Shaping a Minibinder Against a Salinisphaera Thioredoxin

The target was a thioredoxin family protein from an unclassified Salinisphaera, possibly a single domain of it. The binding site combined an exposed tryptophan and proline with neighboring loops and several charged side chains.

Target sequence: MIGTTRLTPQALEQRLADGGRPLLVTFIKPDCPWCERQIPQLEELAAQWGDRVDIALVDLADDPSLVQTHELRGAPTLMLFQDGQRLGVKNGFQRRQQLDAFLQHHAGDAA

Starting binder, a helical protein of 76 residues: SDEERKRELLRRILRLIAEGAEVLRRKGGTEDEFESFAFYAYSMINNVETGEIPLDDAEESVDDFEEFIREFAARR

Structure prediction before any mutation:
Amino acid sequence: MIGTTRLTPQALEQRLADGGRPLLVTFIKPDCPWCERQIPQLEELAAQWGDRVDIALVDLADDPSLVQTHELRGAPTLMLFQDGQRLGVKNGFQRRQQLDAFLQHHAGDAA
Amino acid sequence: SDEERKRELLRRILRLIAEGAEVLRRKGGTEDEFESFAFYAYSMINNVETGEIPLDDAEESVDDFEEFIREFAARR
């Protein structure tokens, strides 16, 4: 997959169940200026990590119950998953360089 | 020292929160824009206070917050 992919809540559930490569999910919502700023950073991240980490967007407007399911405190919120386990959470806008470090910490040793 | 740098970042964040809130009010910010502003401000304070991220990264986050405020202030 090249770039970021928008997943429906159902596709997210299936992808988490399937496991495999690490999945970085960014929960976004409409009318969210920091979400708008986040998207270009994710595209840059995908250019570097897209062959090792799946990068996806999930819009909370599609299923507001995700707020409770994932204990979200606001948007954007980024969560890294692997094999059905949440490895880490970043609350609020993150520059690509911060996400680089986050991914290297949790997924750089994908052995 | 890291403690002095942390205190300076927190003071800077508080000043930017006050400035940003006034800018949003004056420029007719929407409820969603205020919510987004507040969430990012909260996340910055939390990251600085807990030490969850390096202070260089925290400072970059504060710089981004300031840019957001300046861009909003420049709106007609």
């Amino acid at each position: 997959m090249i770039g970021t992919t928008r997943l429906t809540p159902q596709a997210l559930e299936q992808r988490l169940a399937d496991g495999g490569r690490p999945l970085l999910v960014t929960f976004i919502k409409p009318d969210c200026p920091w979400c708008e700023r986040q998207i270009p950073q994710l595209e840059e991240l995908a250019a570097q990590w897209g062959d090792r980490v799946d990068i996806a967007l999930v819009d909370l407007a599609d299923d507001p119950s995700l707020v409770q399911t994932h204990e979200l405190r606001g948007a954007p919120t980024l969560m890294l998953f692997q094999d059905g386990q949440r490895l880490g959470v970043k609350n609020g806008f993150q520059r690509r360089q911060q996400l680089d470090a986050f991914l290297q910490h949790h997924a750089g040793d994908a052995a | 020292s890291d403690e002095e740098r942390k205190r300076e970042l927190l003071r800077r964040i508080l000043r930017l929160i006050a400035e940003g809130a006034e800018v949003l009010r004056r420029k007719g910010g929407t409820e969603d824009e205020f919510e987004s502003f507040a969430f990012y401000a909260y996340s910055m304070i939390n990251n600085v206070e807990t030490g969850e991220i390096p202070l260089d990264d925290a400072e970059e986050s504060v710089d981004d917050f300031e840019e957001f405020i300046r861009e909003f202030a420049a709106r007609r």

All structures and binding changes described here were predicted by computation, not observed in experiments. Each round made one or more swaps in the template, the best binder so far, and was compared with it.

Round 1 swapped E to P at position 33, early in the binder's second helix, where the glutamate rested on target P33. The variant ranked far worse, and the template was kept. No reliable binding pose emerged. Proline restricts the backbone and may have sat poorly among these particular neighbors.

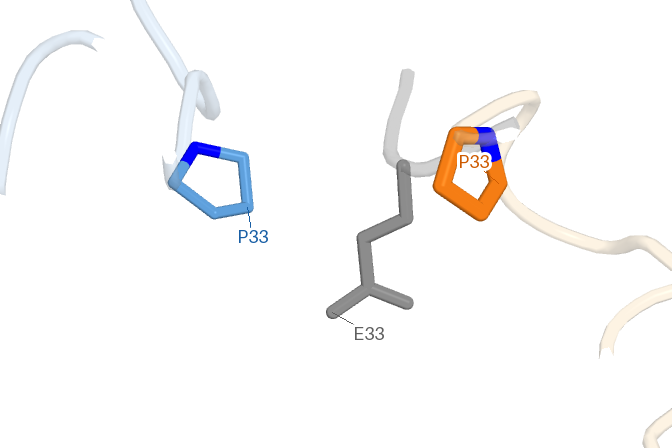
E to P at position 33 near target P33, with the old side chain gray, the new one orange and the target blue. Here and below, any dashes link polar atoms that lie close in one sampled model; the discussion ignores those that don't recur across predictions.

Round 2 combined D to G at position 32, E to P at 33 and E to L at 60. Binder D32 had pressed against the like-charged target D31, E33 against target P33, and E60 had grazed target R95. Predicted binding improved, giving a new template. The proline now met target D31 and P33, and binder T30 hydrogen-bonded to D31. Removing the charge repulsion plausibly helped, though no swap was isolated. Evidently proline could be accommodated in this setting.

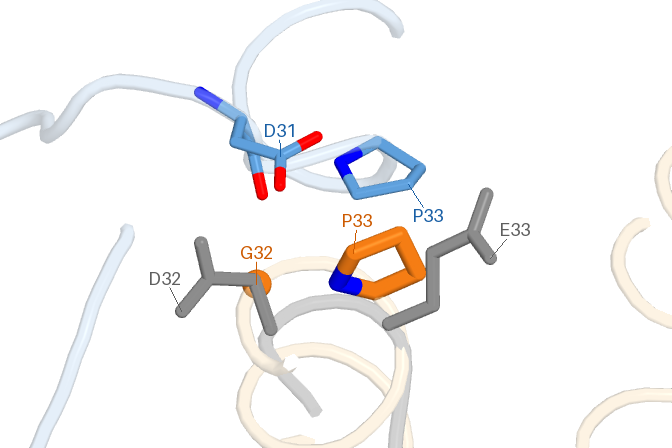
D to G at position 32 and E to P at 33, beside target D31 and P33.

Round 3 swapped S to L at position 36, in the second helix. The serine lay against target C32 and hydrogen-bonded to the backbone of target W34. The change was computed to be strongly unfavorable and was dropped. The binder had no dependable pose, probably because leucine was too bulky for so close an approach.

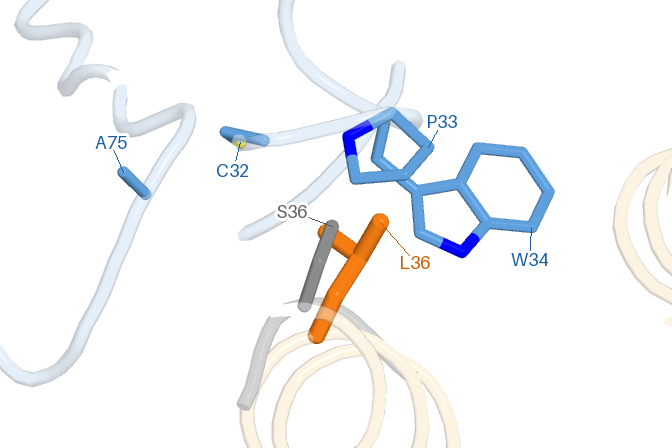
S to L at position 36, overlaid on the earlier pose with target C32, P33, W34 and A75.

Round 4 brought S to M at position 36, D to Y at 64 and F to E at 68. S36 adjoined target C32 and W34. In the third helix, D64 touched target W34 and F93 and formed a salt bridge with R95, while F68 covered target P33, W34 and R37. Predicted binding was greatly reduced, and the template stayed. The model could not place the binder with confidence. Crowding at 36 and the lost aromatic cover at 68 were both possible causes.

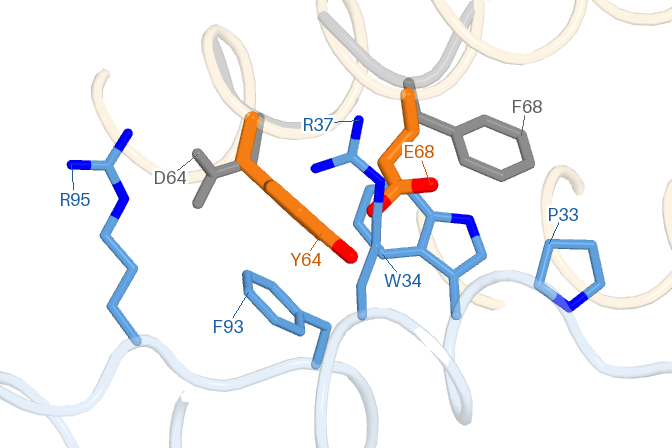
D to Y at position 64 and F to E at 68, overlaid on the earlier pose with target P33, W34, R37, F93 and R95.

Round 5 swapped F to I at position 65, a third-helix residue that only brushed target W34. This ranked better and became the template. Isoleucine also just brushed W34, but binder S43 reached target N91 and binder E52 paired with target K90, while the T30 hydrogen bond and D64's contact with target F93 disappeared. The smaller side chain may have let the helices settle differently.

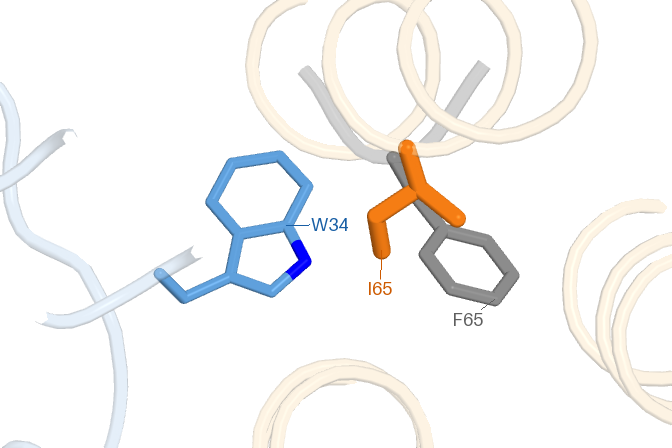
F to I at position 65, next to target W34.

Round 6 made the swaps P to G at position 33, F to S at 39, E to D at 52 and E to F at 71. The proline touched target D31 and P33, and F39 spanned target R73, G74, A75, N91 and G92. E52 and E71 formed salt bridges with target K90 and R37, respectively. The set ranked far worse and was discarded. No credible pose remained. Losing the broad ring at 39 was one likely cost among several.

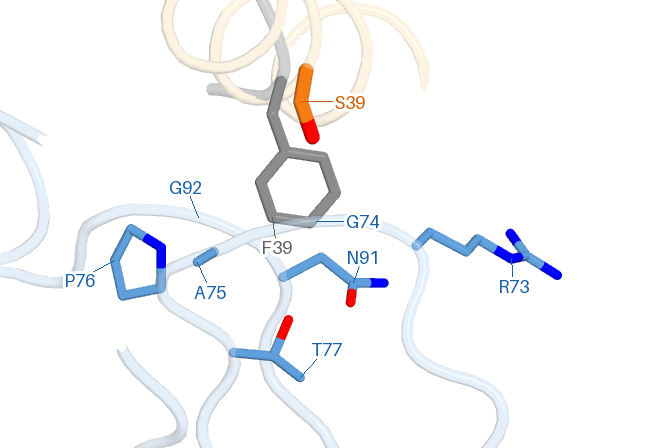
F to S at position 39, overlaid on the earlier pose with target R73 to T77, N91 and G92.

Round 7 swapped P to A at position 33, where the proline contacted target D31 and P33. The swap was computed to be favorable and was carried forward. Alanine still met target P33, and both binder T30 and the backbone of binder G32 hydrogen-bonded to target D31, although S36 lost its contacts with target C32 and the W34 backbone. A small, helix-friendly residue perhaps let this end of the helix align with D31.

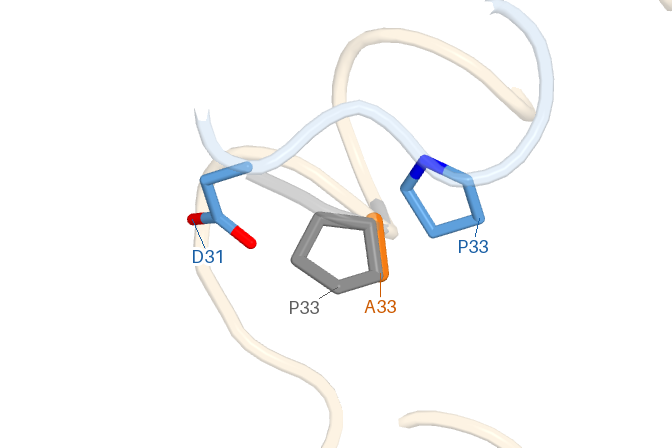
P to A at position 33, beside target D31 and P33.

Round 8 paired Y to V at position 40 with S to N at 61. Y40 touched target W34, G92 and F93 and hydrogen-bonded to the F93 backbone, and S61 hydrogen-bonded to target Q98. Predicted binding improved, and both swaps entered the template. Valine retained contact with W34 and F93, asparagine kept the Q98 bond, and binder S36 and I65 settled against target C32 and W34, respectively. Less bulk at 40 may have allowed a closer fit, but neither swap was tested alone.

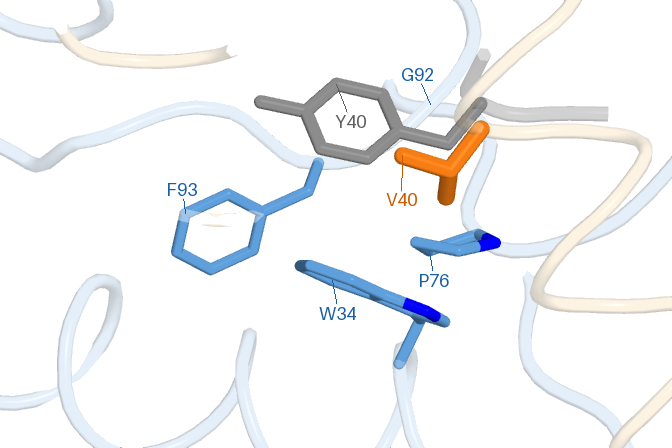
Y to V at position 40, among target W34, P76, G92 and F93.

Round 9 introduced E to D at position 52, N to L at 61 and F to D at 68. E52 by then only skimmed target V89 and K90, N61 bonded to target Q98, and F68 covered target P33, W34 and R37. The variant ranked far worse and was set aside. Its pose was uncertain. Leucine could not supply the hydrogen bond, and aspartate probably suited the nonpolar rings of P33 and W34 poorly.

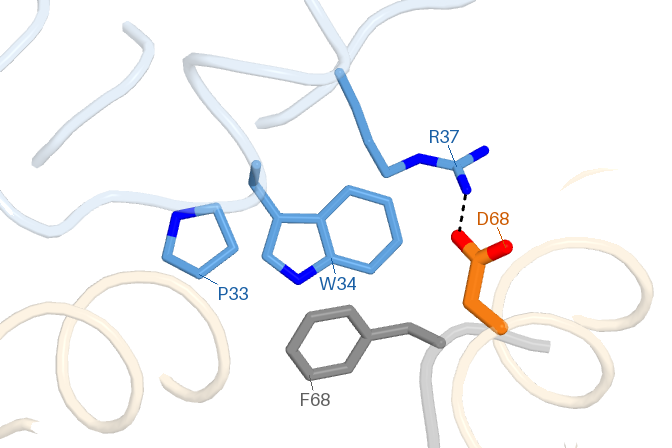
F to D at position 68, with target P33, W34 and R37.

Round 10 swapped E to D at position 8, M to L at 44, E to S at 52 and E to A at 59. Only E52, in a binder loop, had any steady contact, lightly touching target V89 and K90. The combination ranked better and became the template. None of the new residues held the target steadily, so the contacts did not explain the gain.

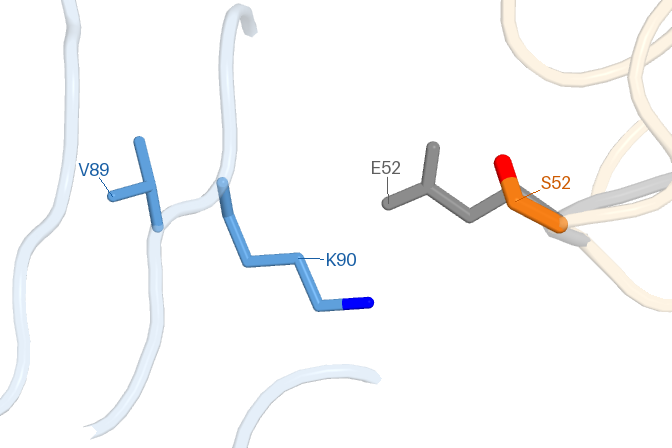
E to S at position 52, near target V89 and K90.

Round 11 swapped D to Q at position 57, where the third helix leaned on target Q98. Predicted binding was essentially unchanged, so the aspartate stayed. Glutamine kept the contact and added a hydrogen bond to Q98. An exposed bond may gain little, since water offers the same partnership.

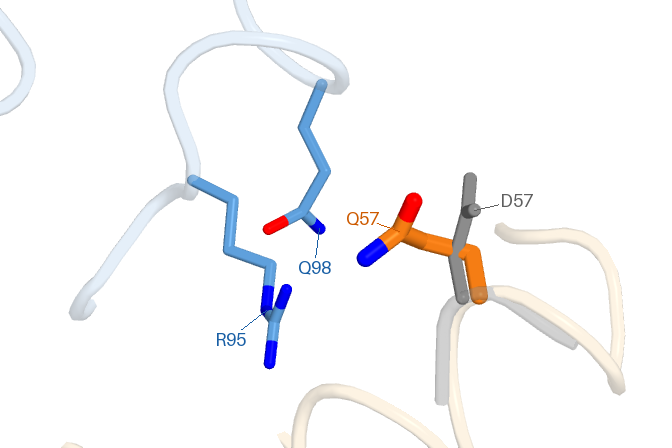
D to Q at position 57, near target R95 and Q98.

Round 12 combined S to I at position 36, F to S at 39 and I to M at 65. S36 touched target C32 and W34, F39 lay across the target loops around G74 and G92, and I65 met target W34. These swaps were computed to be highly unfavorable and were not kept. No convincing pose was found. Enlarging 36 and shrinking 39 each echoed earlier losses, and either could have been responsible.

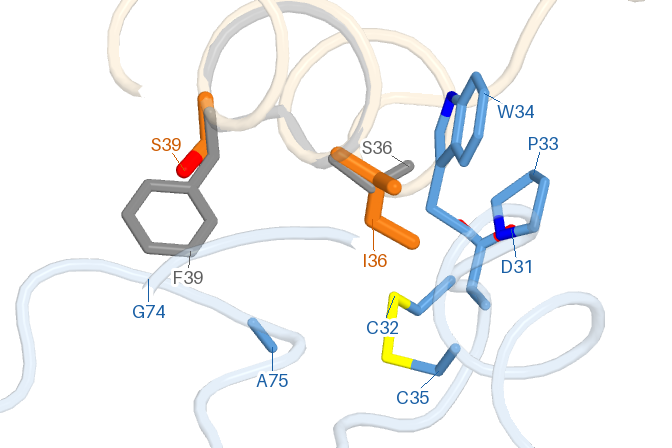
S to I at position 36 and F to S at 39, overlaid on the earlier pose with target D31 to C35, G74 and A75.

Round 13 swapped F to Y at position 68, the ring over target P33, W34 and R37. It ranked about the same, leaving the template in place. Tyrosine covered the same residues, though binder T30 lay less closely against target D31. The aromatic ring seemed to matter more than the added hydroxyl.

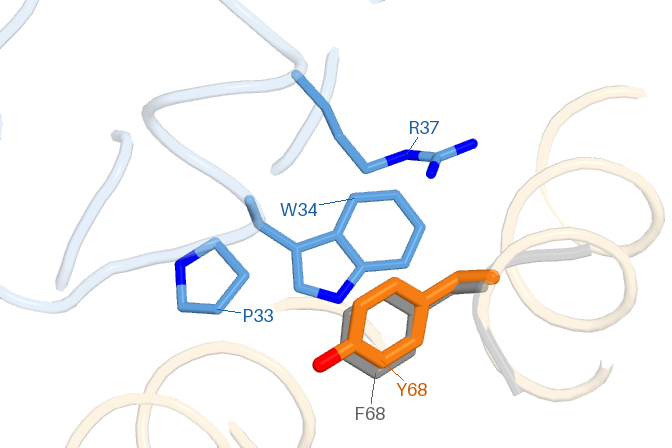
F to Y at position 68, against target P33, W34 and R37.

Round 14 swapped D to Y at position 64, which touched target W34 and F93 and paired with target R95. Predicted binding held roughly level, and the swap was not adopted. Tyrosine rested against the same residues without the salt bridge. Binder D57 paired with R95 instead, and binder N61 hydrogen-bonded to R95 and the F93 backbone, which may have compensated.

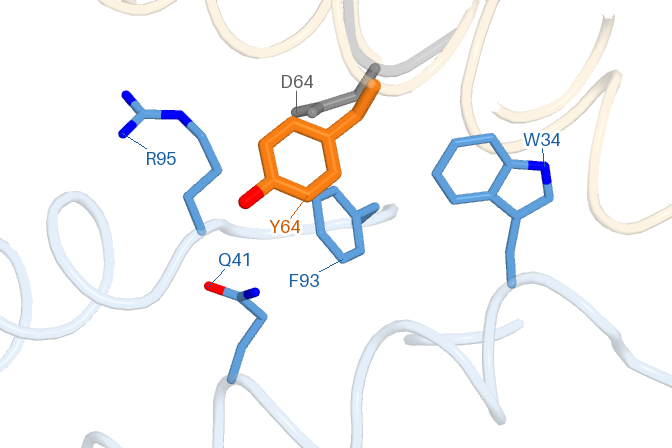
D to Y at position 64, among target W34, Q41, F93 and R95.

Round 15 swapped D to N at position 64 and E to Q at 71, residues that formed salt bridges with target R95 and R37, respectively. The pair ranked far worse and was rejected. Neither amide kept a steady contact with the target. Since position 64 had tolerated uncharged tyrosine, the cause may have been the lost charge at 71, asparagine's smaller surface, or the removal of both charges together.

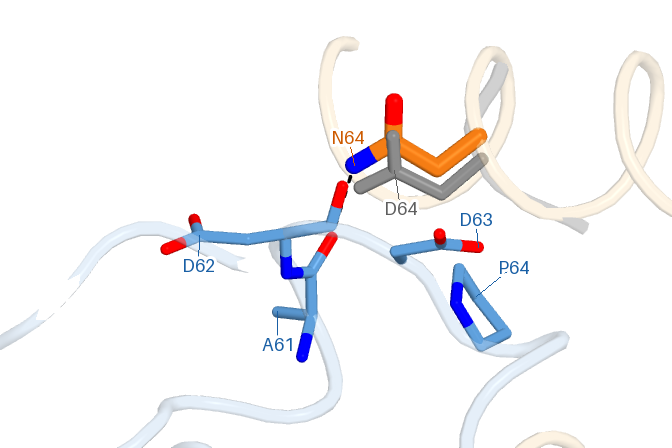
D to N at position 64, with the old binder overlaid on the new pose near target A61, D62, D63 and P64.

Round 16 made the swaps N to Q at position 47, D to E at 57, I to T at 65 and F to Y at 68. N47 grazed target N91, D57 touched target Q98, I65 met target W34, and F68 covered target P33, W34 and R37. Predicted binding fell sharply, and the template was retained. Binder Y68 missed target P33, V40 left target F93, and E57 only skimmed target R95 and Q98, although new hydrogen bonds reached the target backbone at D31 and W34. Tyrosine alone had been neutral, so the other swaps or their combination probably shifted the fit.

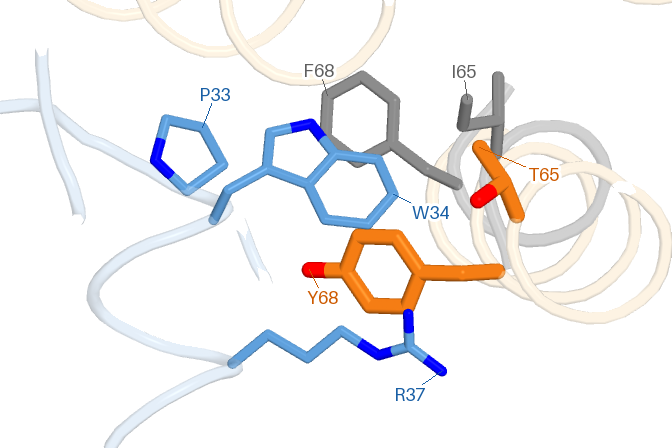
I to T at position 65 and F to Y at 68, with target P33, W34 and R37.

Round 17 paired S to K at position 36 with D to P at 57. The serine nestled against target C32 and W34, and the aspartate against target Q98. The result was computed to be very unfavorable, and neither swap was kept. The binder lacked a trustworthy pose. Lysine probably crowded the site, and proline may also have disturbed the third helix.

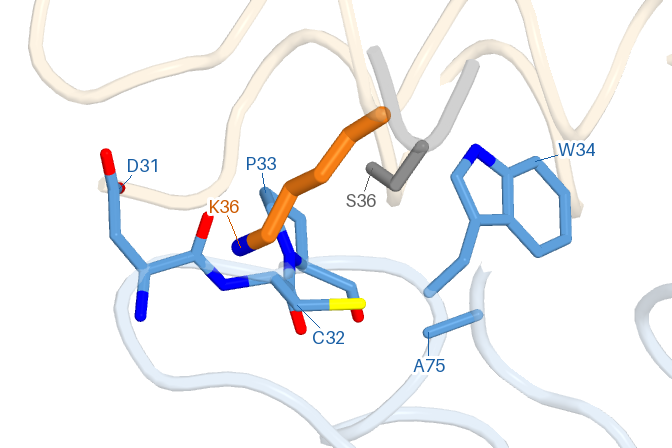
S to K at position 36, overlaid on the earlier pose with target D31 to W34 and A75.

Round 18 swapped L to T at position 10, F to L at 37 and F to H at 39. L10 had no lasting target contact, F37 brushed target W34, and F39 spanned the target loops around G74 and G92. The variant ranked about level, so the template stood. Binder L37 rested on W34 and V40 reached target G92, while H39 lay along target R73 to P76 and N91 and hydrogen-bonded to the backbones of P76 and G92. A polar ring apparently could stand in for phenylalanine here.

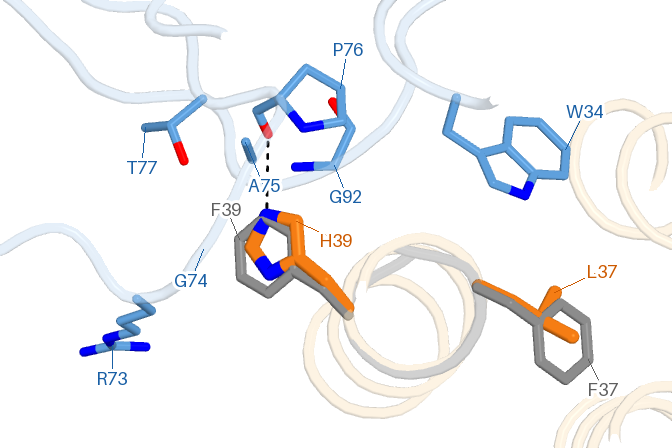
F to L at position 37 and F to H at 39, with target W34, R73 to T77 and G92.

The best design overall came from round 10 and carried the changes accumulated in rounds 2, 5, 7, 8 and 10. It ranked far better than the starting binder, with a confidently predicted interface.

Final binder: SDEERKRDLLRRILRLIAEGAEVLRRKGGTEGAFESFAFVAYSLINNVETGSIPLDDAALNVDDIEEFIREFAARR

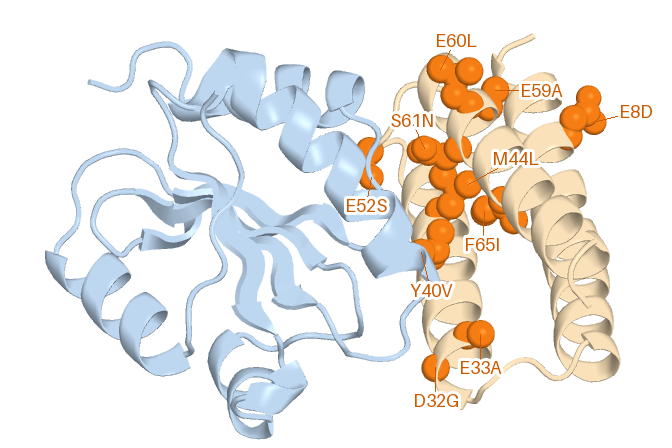
The final complex, with the target pale blue, the binder pale orange and side chains that differ from the start as orange spheres.

Against this target, the predictions favored enclosing W34 and its neighbors with the binder's second and third helices. That meant compact nonpolar residues at binder positions 40 and 65, an aromatic ring at 68 over target P33 and W34, and a ring at 39 across the loops bearing target G74 and G92. Small residues were preferred near target D31 to W34, with glycine at binder position 32, alanine at 33 and serine at 36. Around the rim, the favored design placed a hydrogen-bonding side chain at 61 for target Q98 and acids at 35, 64 and 71 for target K29, R95 and R37, though tyrosine served about as well at 64.

The predictions argued most directly against bulk at 36, where every larger residue came with a large loss. Less certainly, because other swaps accompanied them, they disfavored an acid at 32 facing target D31, serine at 39, an acid at 68, and amides at both 64 and 71.